Client: The target is a bacterial cupin domain protein.

Target sequence: MPKAPAFVVAHLPDLPGTPCPCGTARRAFAEVESFPATVHLTEIAATAKVHYHKTLTETYVVQECDDDAFIELDGQAHPVRPGTAILISPGTRHRAVGKMKVIIFCTPKFDPNDEWFD

Starting minibinder: NALLLNRDLGNYSPEQKREIRRLERKIEKLQDFIIALVRDMWKNGGSERQEEIAAEAKERLAELDEELRKVLQ

The two are predicted to dock like this:
Amino acid sequence: MPKAPAFVVAHLPDLPGTPCPCGTARRAFAEVESFPATVHLTEIAATAKVHYHKTLTETYVVQECDDDAFIELDGQAHPVRPGTAILISPGTRHRAVGKMKVIIFCTPKFDPNDEWFD
Amino acid sequence: NALLLNRDLGNYSPEQKREIRRLERKIEKLQDFIIALVRDMWKNGGSERQEEIAAEAKERLAELDEELRKVLQ
């Protein structure tokens, strides 16, 4: 079994951007086998379609956002500001509305196939 | 699945309601196109051309979002 590294350092803004439906994601630590999660910097440029995950839990930490931005959670609008943290369990219908930059802690590791729509 | 969160459409004229529905249809179609394209790029390794198309589509989606926001205001 590979041993866990003592540490791994990434500067998220410098990572390659990966297209996602509403913007661009920069994902760290996918290759760190011993770490059960991924850490993302996601820039949302257009309003997302409401979706949910069957397995993934996402924790959002808002870094930047427009004044009227919010996160919709199971049909309820929740205004956000820098520093807002949101734990989103599997099954919760959600989307970002408005422009924002969000750190997303995704556990287990990100799986692009775990995105479902009603 | 429109952007009509918590909105009482009773406050809009028939003309405004038609415009809202028109924009919602455009937005949904474009969102579905982008989702399908991004999924294909994830599955097959994405080309530079596909990245350009996705970026253009997202820019257009952002324009539609703004247009709808103005009608809803």
């Amino acid at each position: 079994m590979p041993k866990a590294p003592a540490f791994v350092v990434a500067h998220l803004p410098d990572l390659p951007g990966t297209p996602c439906p509403c913007g661009t994601a920069r994902r760290a630590f996918a290759e760190v086998e011993s770490f059960p999660a991924t850490v993302h910097l996601t820039e949302i440029a257009a309003t997302a379609k409401v979706h949910y995950h069957k397995t993934l839990t996402e924790t959002y930490v808002v870094q930047e956002c427009d004044d009227d931005a919010f996160i919709e959670l199971d049909g309820q609008a929740h205004p956000v500001r820098p520093g807002t943290a949101i734990l989103i369990s599997p099954g919760t219908r959600h989307r970002a509305v408005g422009k924002m930059k969000v750190i997303i802690f995704c556990t287990p590791k990100f799986d692009p196939n775990d995105e479902w729509f009603d | 699945n429109a952007l009509l969160l918590n909105r009482d459409l009773g406050n809009y004229s028939p003309e405004q309601k038609r415009e809202i529905r028109r924009l919602e249809r455009k937005i949904e179609k474009l969102q579905d196109f982008i989702i399908a394209l991004v999924r294909d790029m994830w599955k097959n390794g994405g080309s530079e051309r596909q990245e350009e198309i996705a970026a253009e589509a997202k820019e257009r989606l952002a324009e539609l979002d703004e247009e709808l926001r103005k009608v809803l205001q």

Consultant: All structures and binding outcomes here are computed predictions, not laboratory measurements.

Client: What does A2L+R39W+L61M do to the starting binder?

Consultant: It brings a large predicted loss. Originally, binder Arg39 hydrogen-bonds to the backbone of target Glu115, Leu61 rests against target Ala46, and Ala2 grazes target Arg95. The mutant cannot be placed reliably. Losing arginine's long, flexible hydrogen-bond donor may matter, but the three mutations cannot be separated.

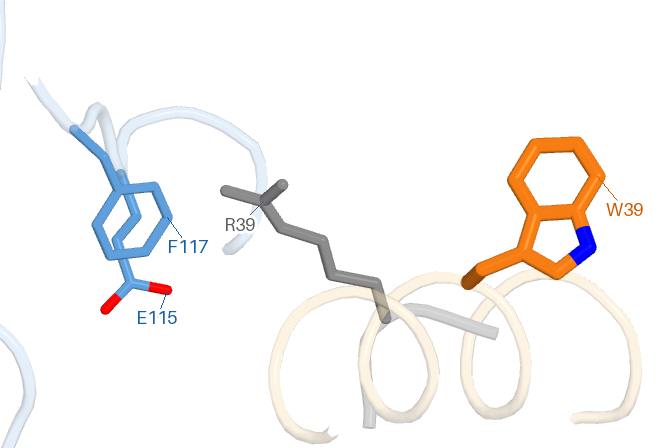
R39W overlaid on the earlier pose, with the old side chain gray, the new one orange, and target Glu115 and Phe117 blue. Throughout, dashed lines are the polar contacts of just the one model drawn; only those that persist from model to model count as bonds in the text.

Client: How about A2W+D32Y?

Consultant: That is a predicted loss. Asp32, on the binder's first helix, forms a salt bridge with target Lys49, which neutral tyrosine cannot reproduce. Tryptophan also adds bulk to the binder's opening loop. With no dependable pose, either could be responsible.

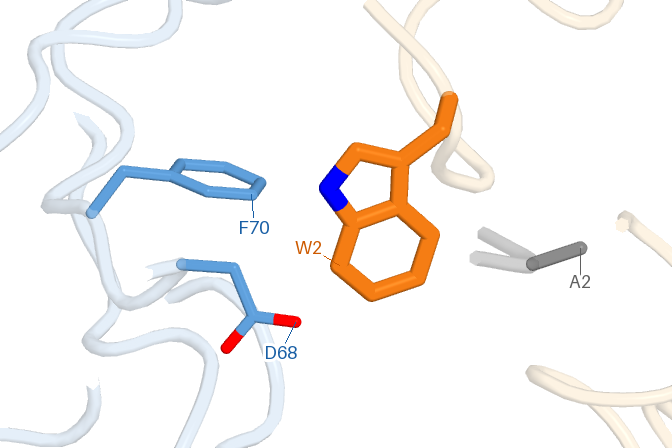
A2W overlaid on the earlier pose, with target Asp68 and Phe70.

Client: And R39H+K58G+D65R?

Consultant: The predicted loss is large. All three original residues hydrogen-bond to the target's backbone: Arg39 to Glu115, Lys58 to Cys20 and Gly23, and Asp65 to Thr47. The mutant's placement is uncertain, but it plausibly forfeits these bonds, and glycine may loosen the binder's second helix.

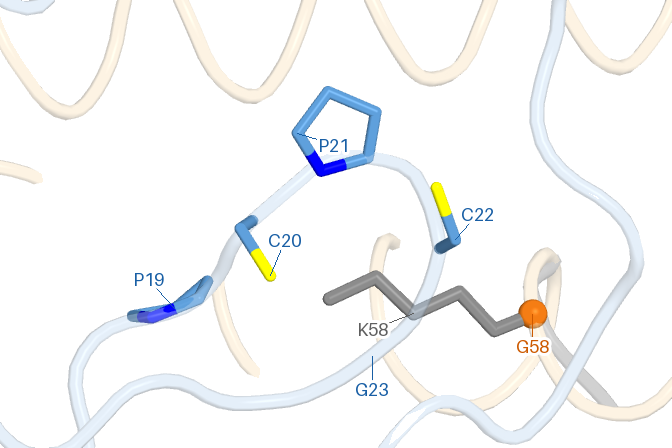
K58G overlaid on the earlier pose, with target Pro19 through Gly23.

Client: What happens with L5K+K58F?

Consultant: A loss is predicted. Binder Leu5 lies against target Phe70 and Glu72, whereas lysine there finds no lasting partner. Binder Phe58 covers target Pro21, Cys22 and Gly23 but cannot supply lysine's hydrogen bonds. Binder Trp42 also loses contact with target Thr18 and Arg27, so the effects extend beyond the mutated sites.

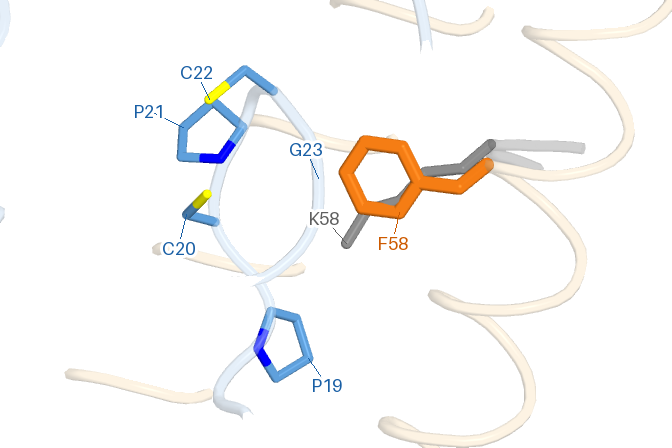
K58F with target Pro19 through Gly23.

Client: How does Q31E+M41V+D65Y fare?

Consultant: It shows a large predicted loss. Binder Gln31 and Asp65 both hydrogen-bond to the backbone of target Thr47, while Met41 brushes target Pro19. Glutamate lacks glutamine's donor group and tyrosine is much bulkier than aspartate, so both bonds may suffer, though there is no trustworthy pose to check.

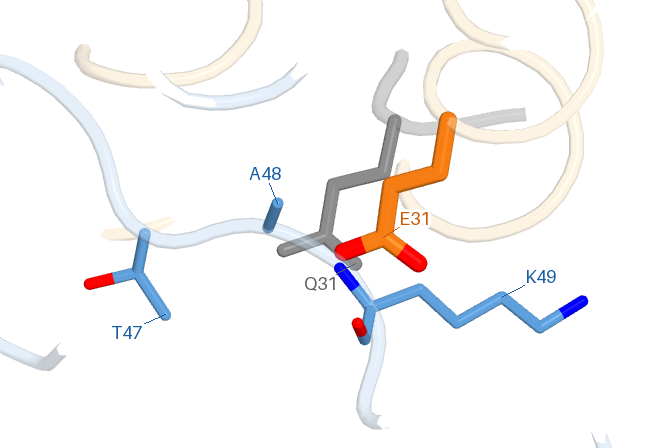
Q31E with target Thr47, Ala48 and Lys49.

Client: What about A2E+R39Y+M41F?

Consultant: This gives a predicted loss. Aromatic rings replace two flexible side chains on the binder's first helix, including the arginine bonded to target Glu115, and the loop gains a negative charge. The rings may fit poorly, but the new contacts are unresolved.

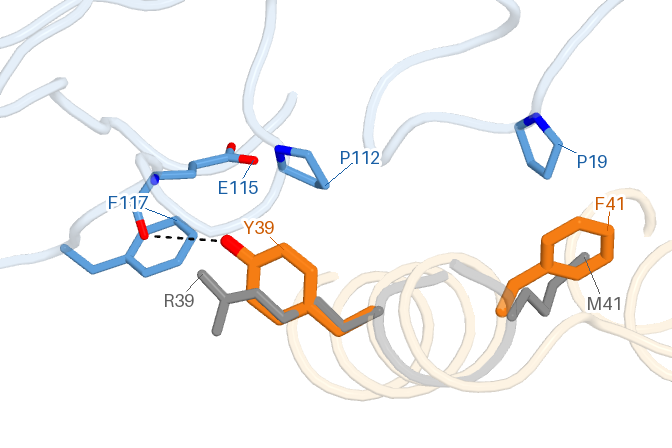
R39Y+M41F with target Pro19, Pro112, Glu115 and Phe117.

Client: And L3Y+R39E+K58H?

Consultant: A large predicted loss follows. Binder Leu3 only skims target Arg95, but Arg39 and Lys58 both reach the target's backbone. Glutamate reverses one charge, and histidine is shorter than lysine and mostly neutral. Either might disturb those bonds, although no reliable pose emerges.

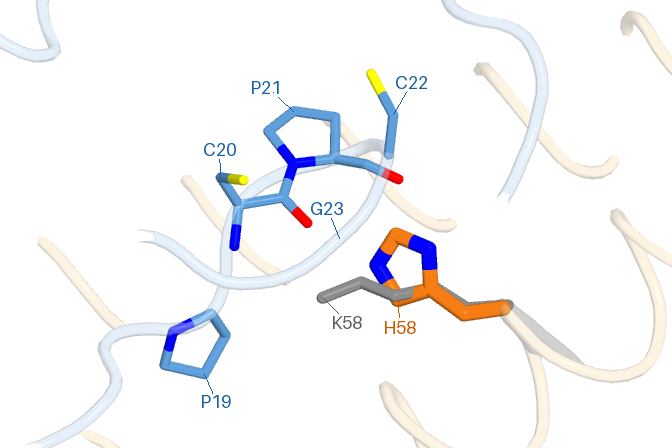
K58H overlaid on the earlier pose, with target Pro19 through Gly23.

Client: What comes of I35Q+K43L?

Consultant: A predicted gain, and this mutant becomes the running best. Binder Ile35 touches target Pro21, Lys49 and Phe117, while Gln35 keeps only Phe117. Binder Leu43 reaches target Pro112, where lysine had no stable contact. Binder Gln31 adds target Ala48, Trp42 trades target Thr18 and Arg27 for Cys20 and Pro21, and Arg39 loses its backbone bond. Nonpolar contact with proline may help, as may a polar residue near target Lys49, but neither mutation is isolated.

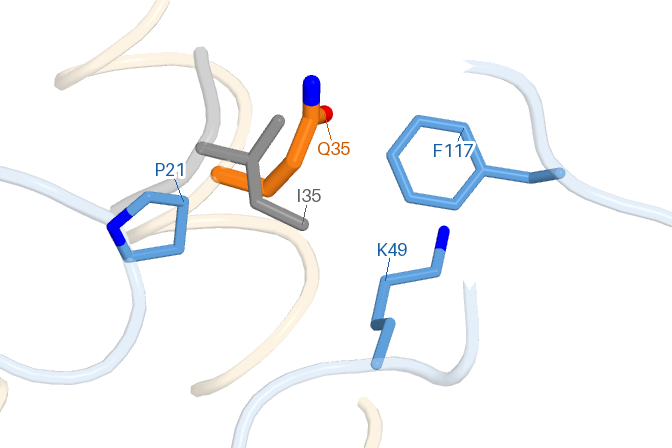
I35Q with target Pro21, Lys49 and Phe117.

Client: From there, what does L3F+L43K+K58V do?

Consultant: It yields a predicted gain and is carried forward. Binder Phe3 settles against target Thr47, while restoring Lys43 gives up the packing against target Pro112. Binder Val58 loses lysine's backbone bonds and only brushes the target, but Glu51 and Ala54 on the same helix now meet target Pro19. A smaller side chain may let that helix sit closer, though the new aromatic contact could also explain the gain.

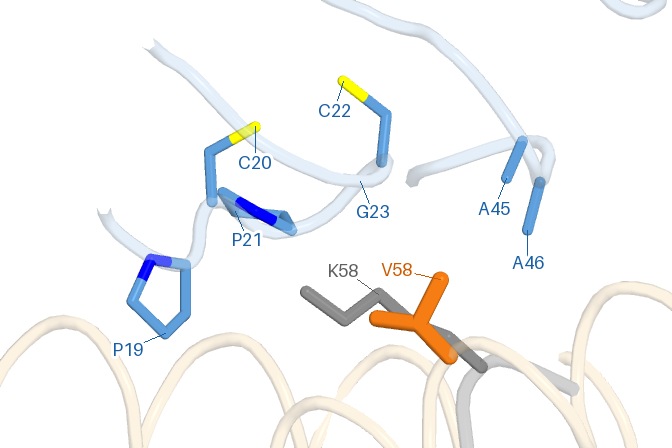
K58V with target Pro19 through Gly23, Ala45 and Ala46.

Client: How about L5I+Q31W+Q35M?

Consultant: The result is a large predicted loss. Binder Trp31 spreads onto target Pro21 and Cys22 but lacks glutamine's bond to target Thr47. Binder Met35 leaves target Phe117 for Pro21, Pro112 and Glu115, and Ile5 loses leucine's contacts. Binder Val38 and Met41 also part from target Pro19, suggesting that the new packing comes at the expense of a better fit.

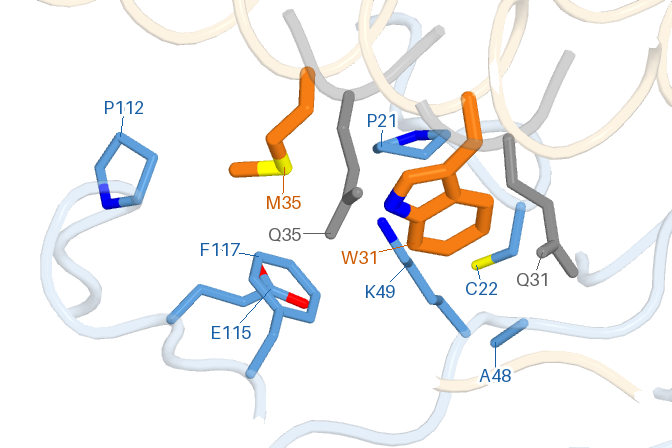
Q31W+Q35M with target residues including Pro21, Lys49, Pro112 and Phe117.

Client: What does A55R+V58I give?

Consultant: Predicted binding is essentially unchanged, so the running best stays. Unlike alanine, binder Arg55 reaches the target, bonding to the backbone of Gly17 and lying along Pro19. Binder Ile58 sits against target Gly23, which valine only grazes, while Gln31 loses target Ala48. Added contacts do not guarantee a better design.

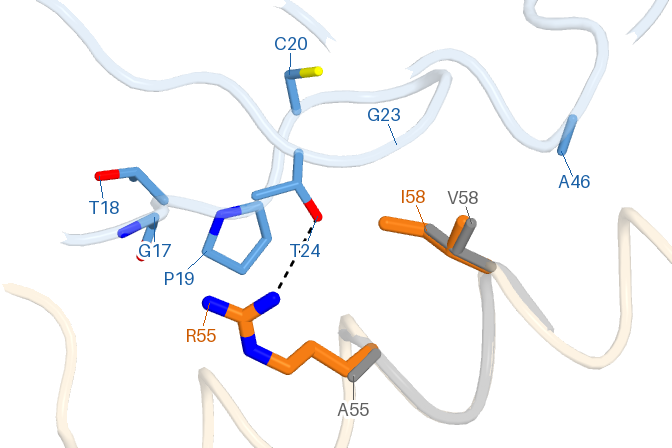
A55R+V58I with target residues including Gly17, Pro19 and Gly23.

Client: And A2S+F3L+D32E?

Consultant: Here the prediction is a large loss. Binder Glu32 keeps the salt bridge to target Lys49, but Leu3 scarcely reaches target Thr47 and Ser2 has no lasting contact. The binder shifts, drawing its Gln31 off target Ala48 and Lys49. The longer acid or the missing ring might cause that movement.

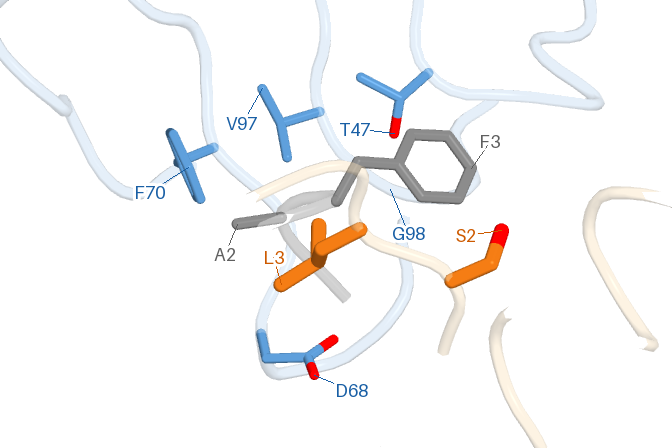
A2S+F3L, with the old binder overlaid on the new pose, and target residues including Thr47, Asp68 and Phe70.

Client: What about I34L+W42M+L61R?

Consultant: It suffers a large predicted loss. In the running best, Ile34 meets target Pro21, Trp42 meets target Arg27, Phe110 and Pro112, and Leu61 meets target Ala46. The mutant has no convincing placement. A charge facing alanine's methyl group could be costly, as could reshaping the other two contacts.

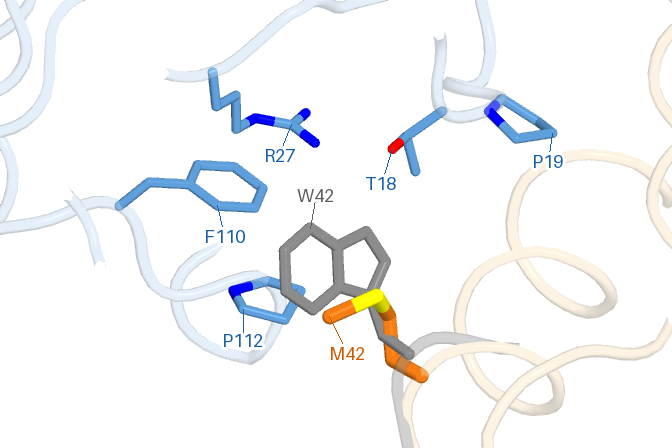
W42M overlaid on the earlier pose, with target residues including Arg27, Phe110 and Pro112.

Client: How does N1I+D32Y turn out?

Consultant: As a large predicted loss. Binder Tyr32 lies against target Lys49 and Phe117 without the salt bridge, and Ile1 gains only a glancing contact with target Phe70. The pose moves, separating binder Val38 from target Pro19 and Cys20. Both mutants containing D32Y lose, which suggests that aspartate matters, although each has another mutation.

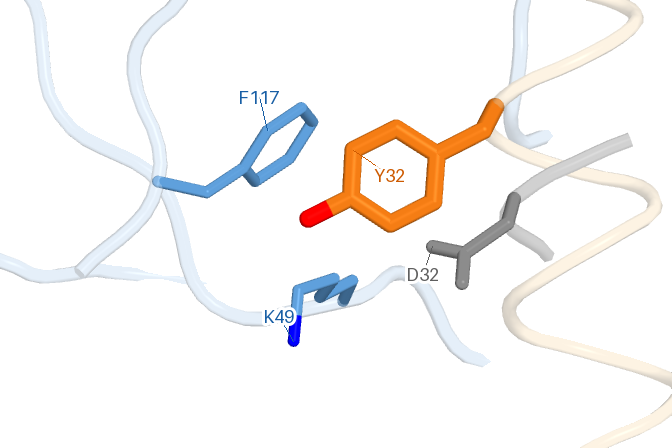
D32Y with target Lys49 and Phe117.

Client: And V38I+V58A?

Consultant: That pair produces a large predicted loss. Binder Ile38 adds target Pro21 to valine's contacts with Pro19 and Cys20, but Ala58 makes no consistent contact. Binder Ile34 loses target Pro21, and Met41 and Glu51 lose target Pro19. Extra bulk on one helix, or too little on the other, may unsettle the fit around this target loop.

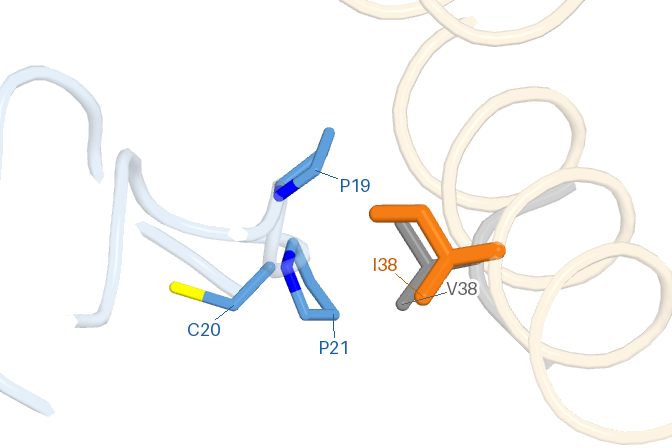
V38I with target Pro19, Cys20 and Pro21.

Client: What happens with W42Q+A55R+V58I?

Consultant: A predicted gain makes this the running best. Binder Arg55 again engages target Gly17 and Pro19, and Ile58 meets target Gly23. Binder Gln42 keeps target Pro112 but gives up Arg27 and Phe110, while Val38 regains target Pro21. Since A55R+V58I alone is neutral, W42Q makes the difference in this combination. Perhaps removing the bulky ring lets the first helix settle against the loop.

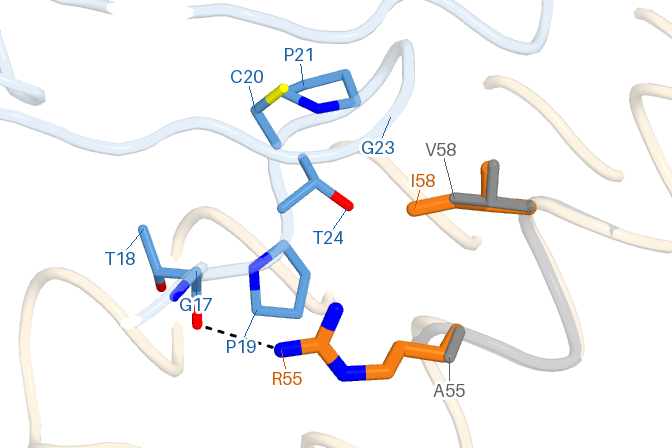
A55R+V58I with target Gly17 through Pro21, Gly23 and Thr24.

Client: How about Q31M+R39P on that design?

Consultant: A large loss is predicted. Binder Met31 stays against target Thr47, Ala48 and Lys49 but lacks glutamine's hydrogen bond. Binder Arg39 has only light contacts by now, yet proline could distort its helix. Either may explain the loss, despite a new bond from binder Gln42 to target Arg27.

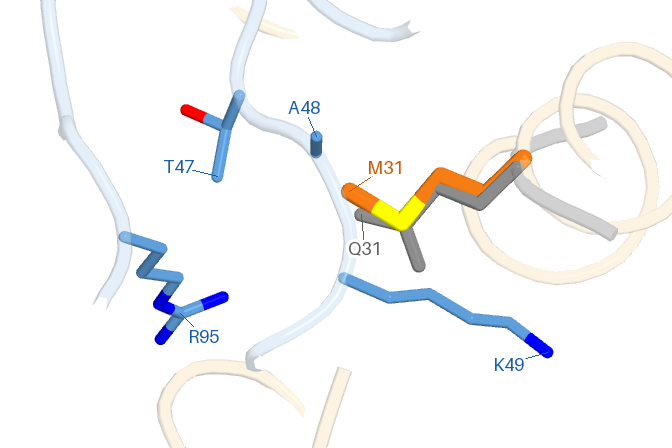
Q31M with target Thr47, Ala48, Lys49 and Arg95.

Client: What does I34L+L61F do?

Consultant: It leads to a large predicted loss. The binder residues facing target Pro21 and Ala46 remain hydrophobic, yet the mutant cannot be positioned with confidence. Branching or size probably matters here. Both mutants containing I34L also replace Leu61, so the blame cannot be divided.

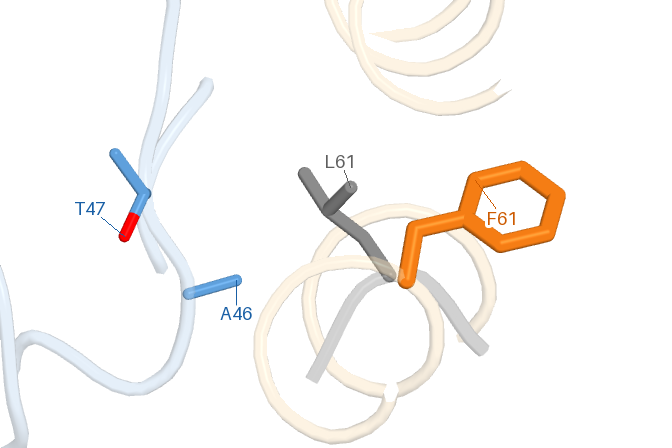
L61F overlaid on the earlier pose, with target Ala46 and Thr47.

Client: And V38G+R39L+Q42N?

Consultant: The outcome is a large predicted loss. Binder Gly38 gives up valine's packing against target Pro19, Cys20 and Pro21, Leu39 finds no stable partner, and Asn42 exchanges target Pro112 for a hydrogen bond to Thr18. The binder shifts, and its Ile34 leaves target Pro21. Glycine plausibly leaves a gap and weakens the helix.

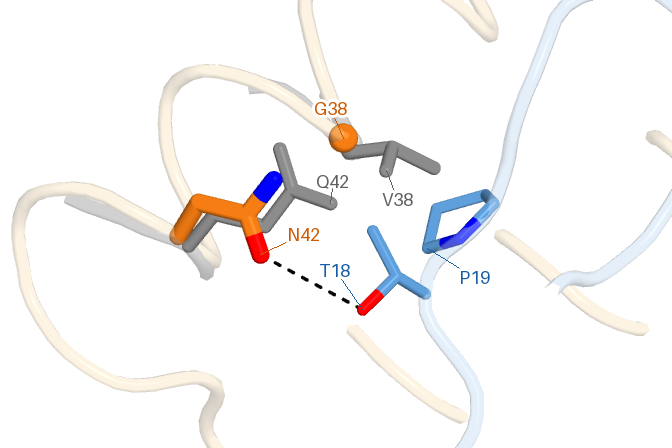
V38G+Q42N, with the old binder overlaid on the new pose, and target Thr18 and Pro19.

Client: Which design is best overall?

Consultant: The one carrying L3F+I35Q+W42Q+A55R+K58I relative to the start. It shows a large predicted gain over the starting binder, with a confidently modelled interface.

Final sequence: NAFLLNRDLGNYSPEQKREIRRLERKIEKLQDFIQALVRDMQKNGGSERQEEIAREAIERLAELDEELRKVLQ

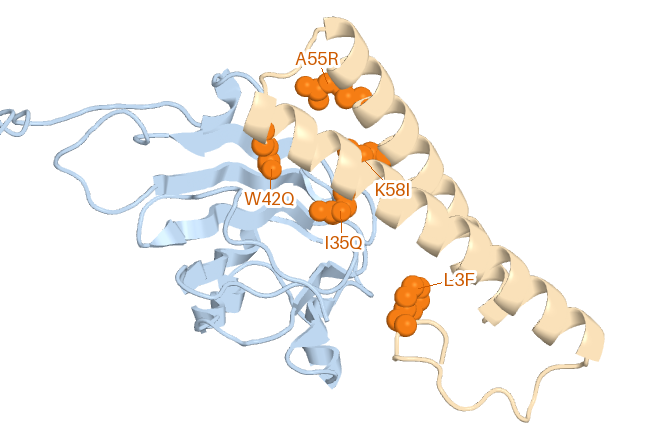
The final complex, with the target pale blue, the binder pale orange and side chains that differ from the start as orange spheres.

Client: What does this target want from a binder?

Consultant: The predictions favor two helices fitted closely around the target loop from Gly17 to Gly23. Binder Ile34, Val38, Met41, Ala54 and Ile58 supply nonpolar surface, Glu51 rests against target Pro19, and Arg55 reaches the loop's backbone. Beside this, they favor precise polar contacts: binder Gln31 and Asp65 bonding to target Thr47, and Asp32 pairing with target Lys49. Leucines at binder positions 5 and 61 cover target Glu72 and Ala46, while glutamines at 35 and 42 meet target Phe117 and Pro112.

Because the mutations come in groups, most single-position preferences are inferences. The predictions disfavor mutants that put glycine or proline in the helices, remove the polar contacts at binder positions 31, 32 and 65, or reshape positions 34, 38 and 61. They favor keeping the fit around the target's prolines over adding bulk for extra contact.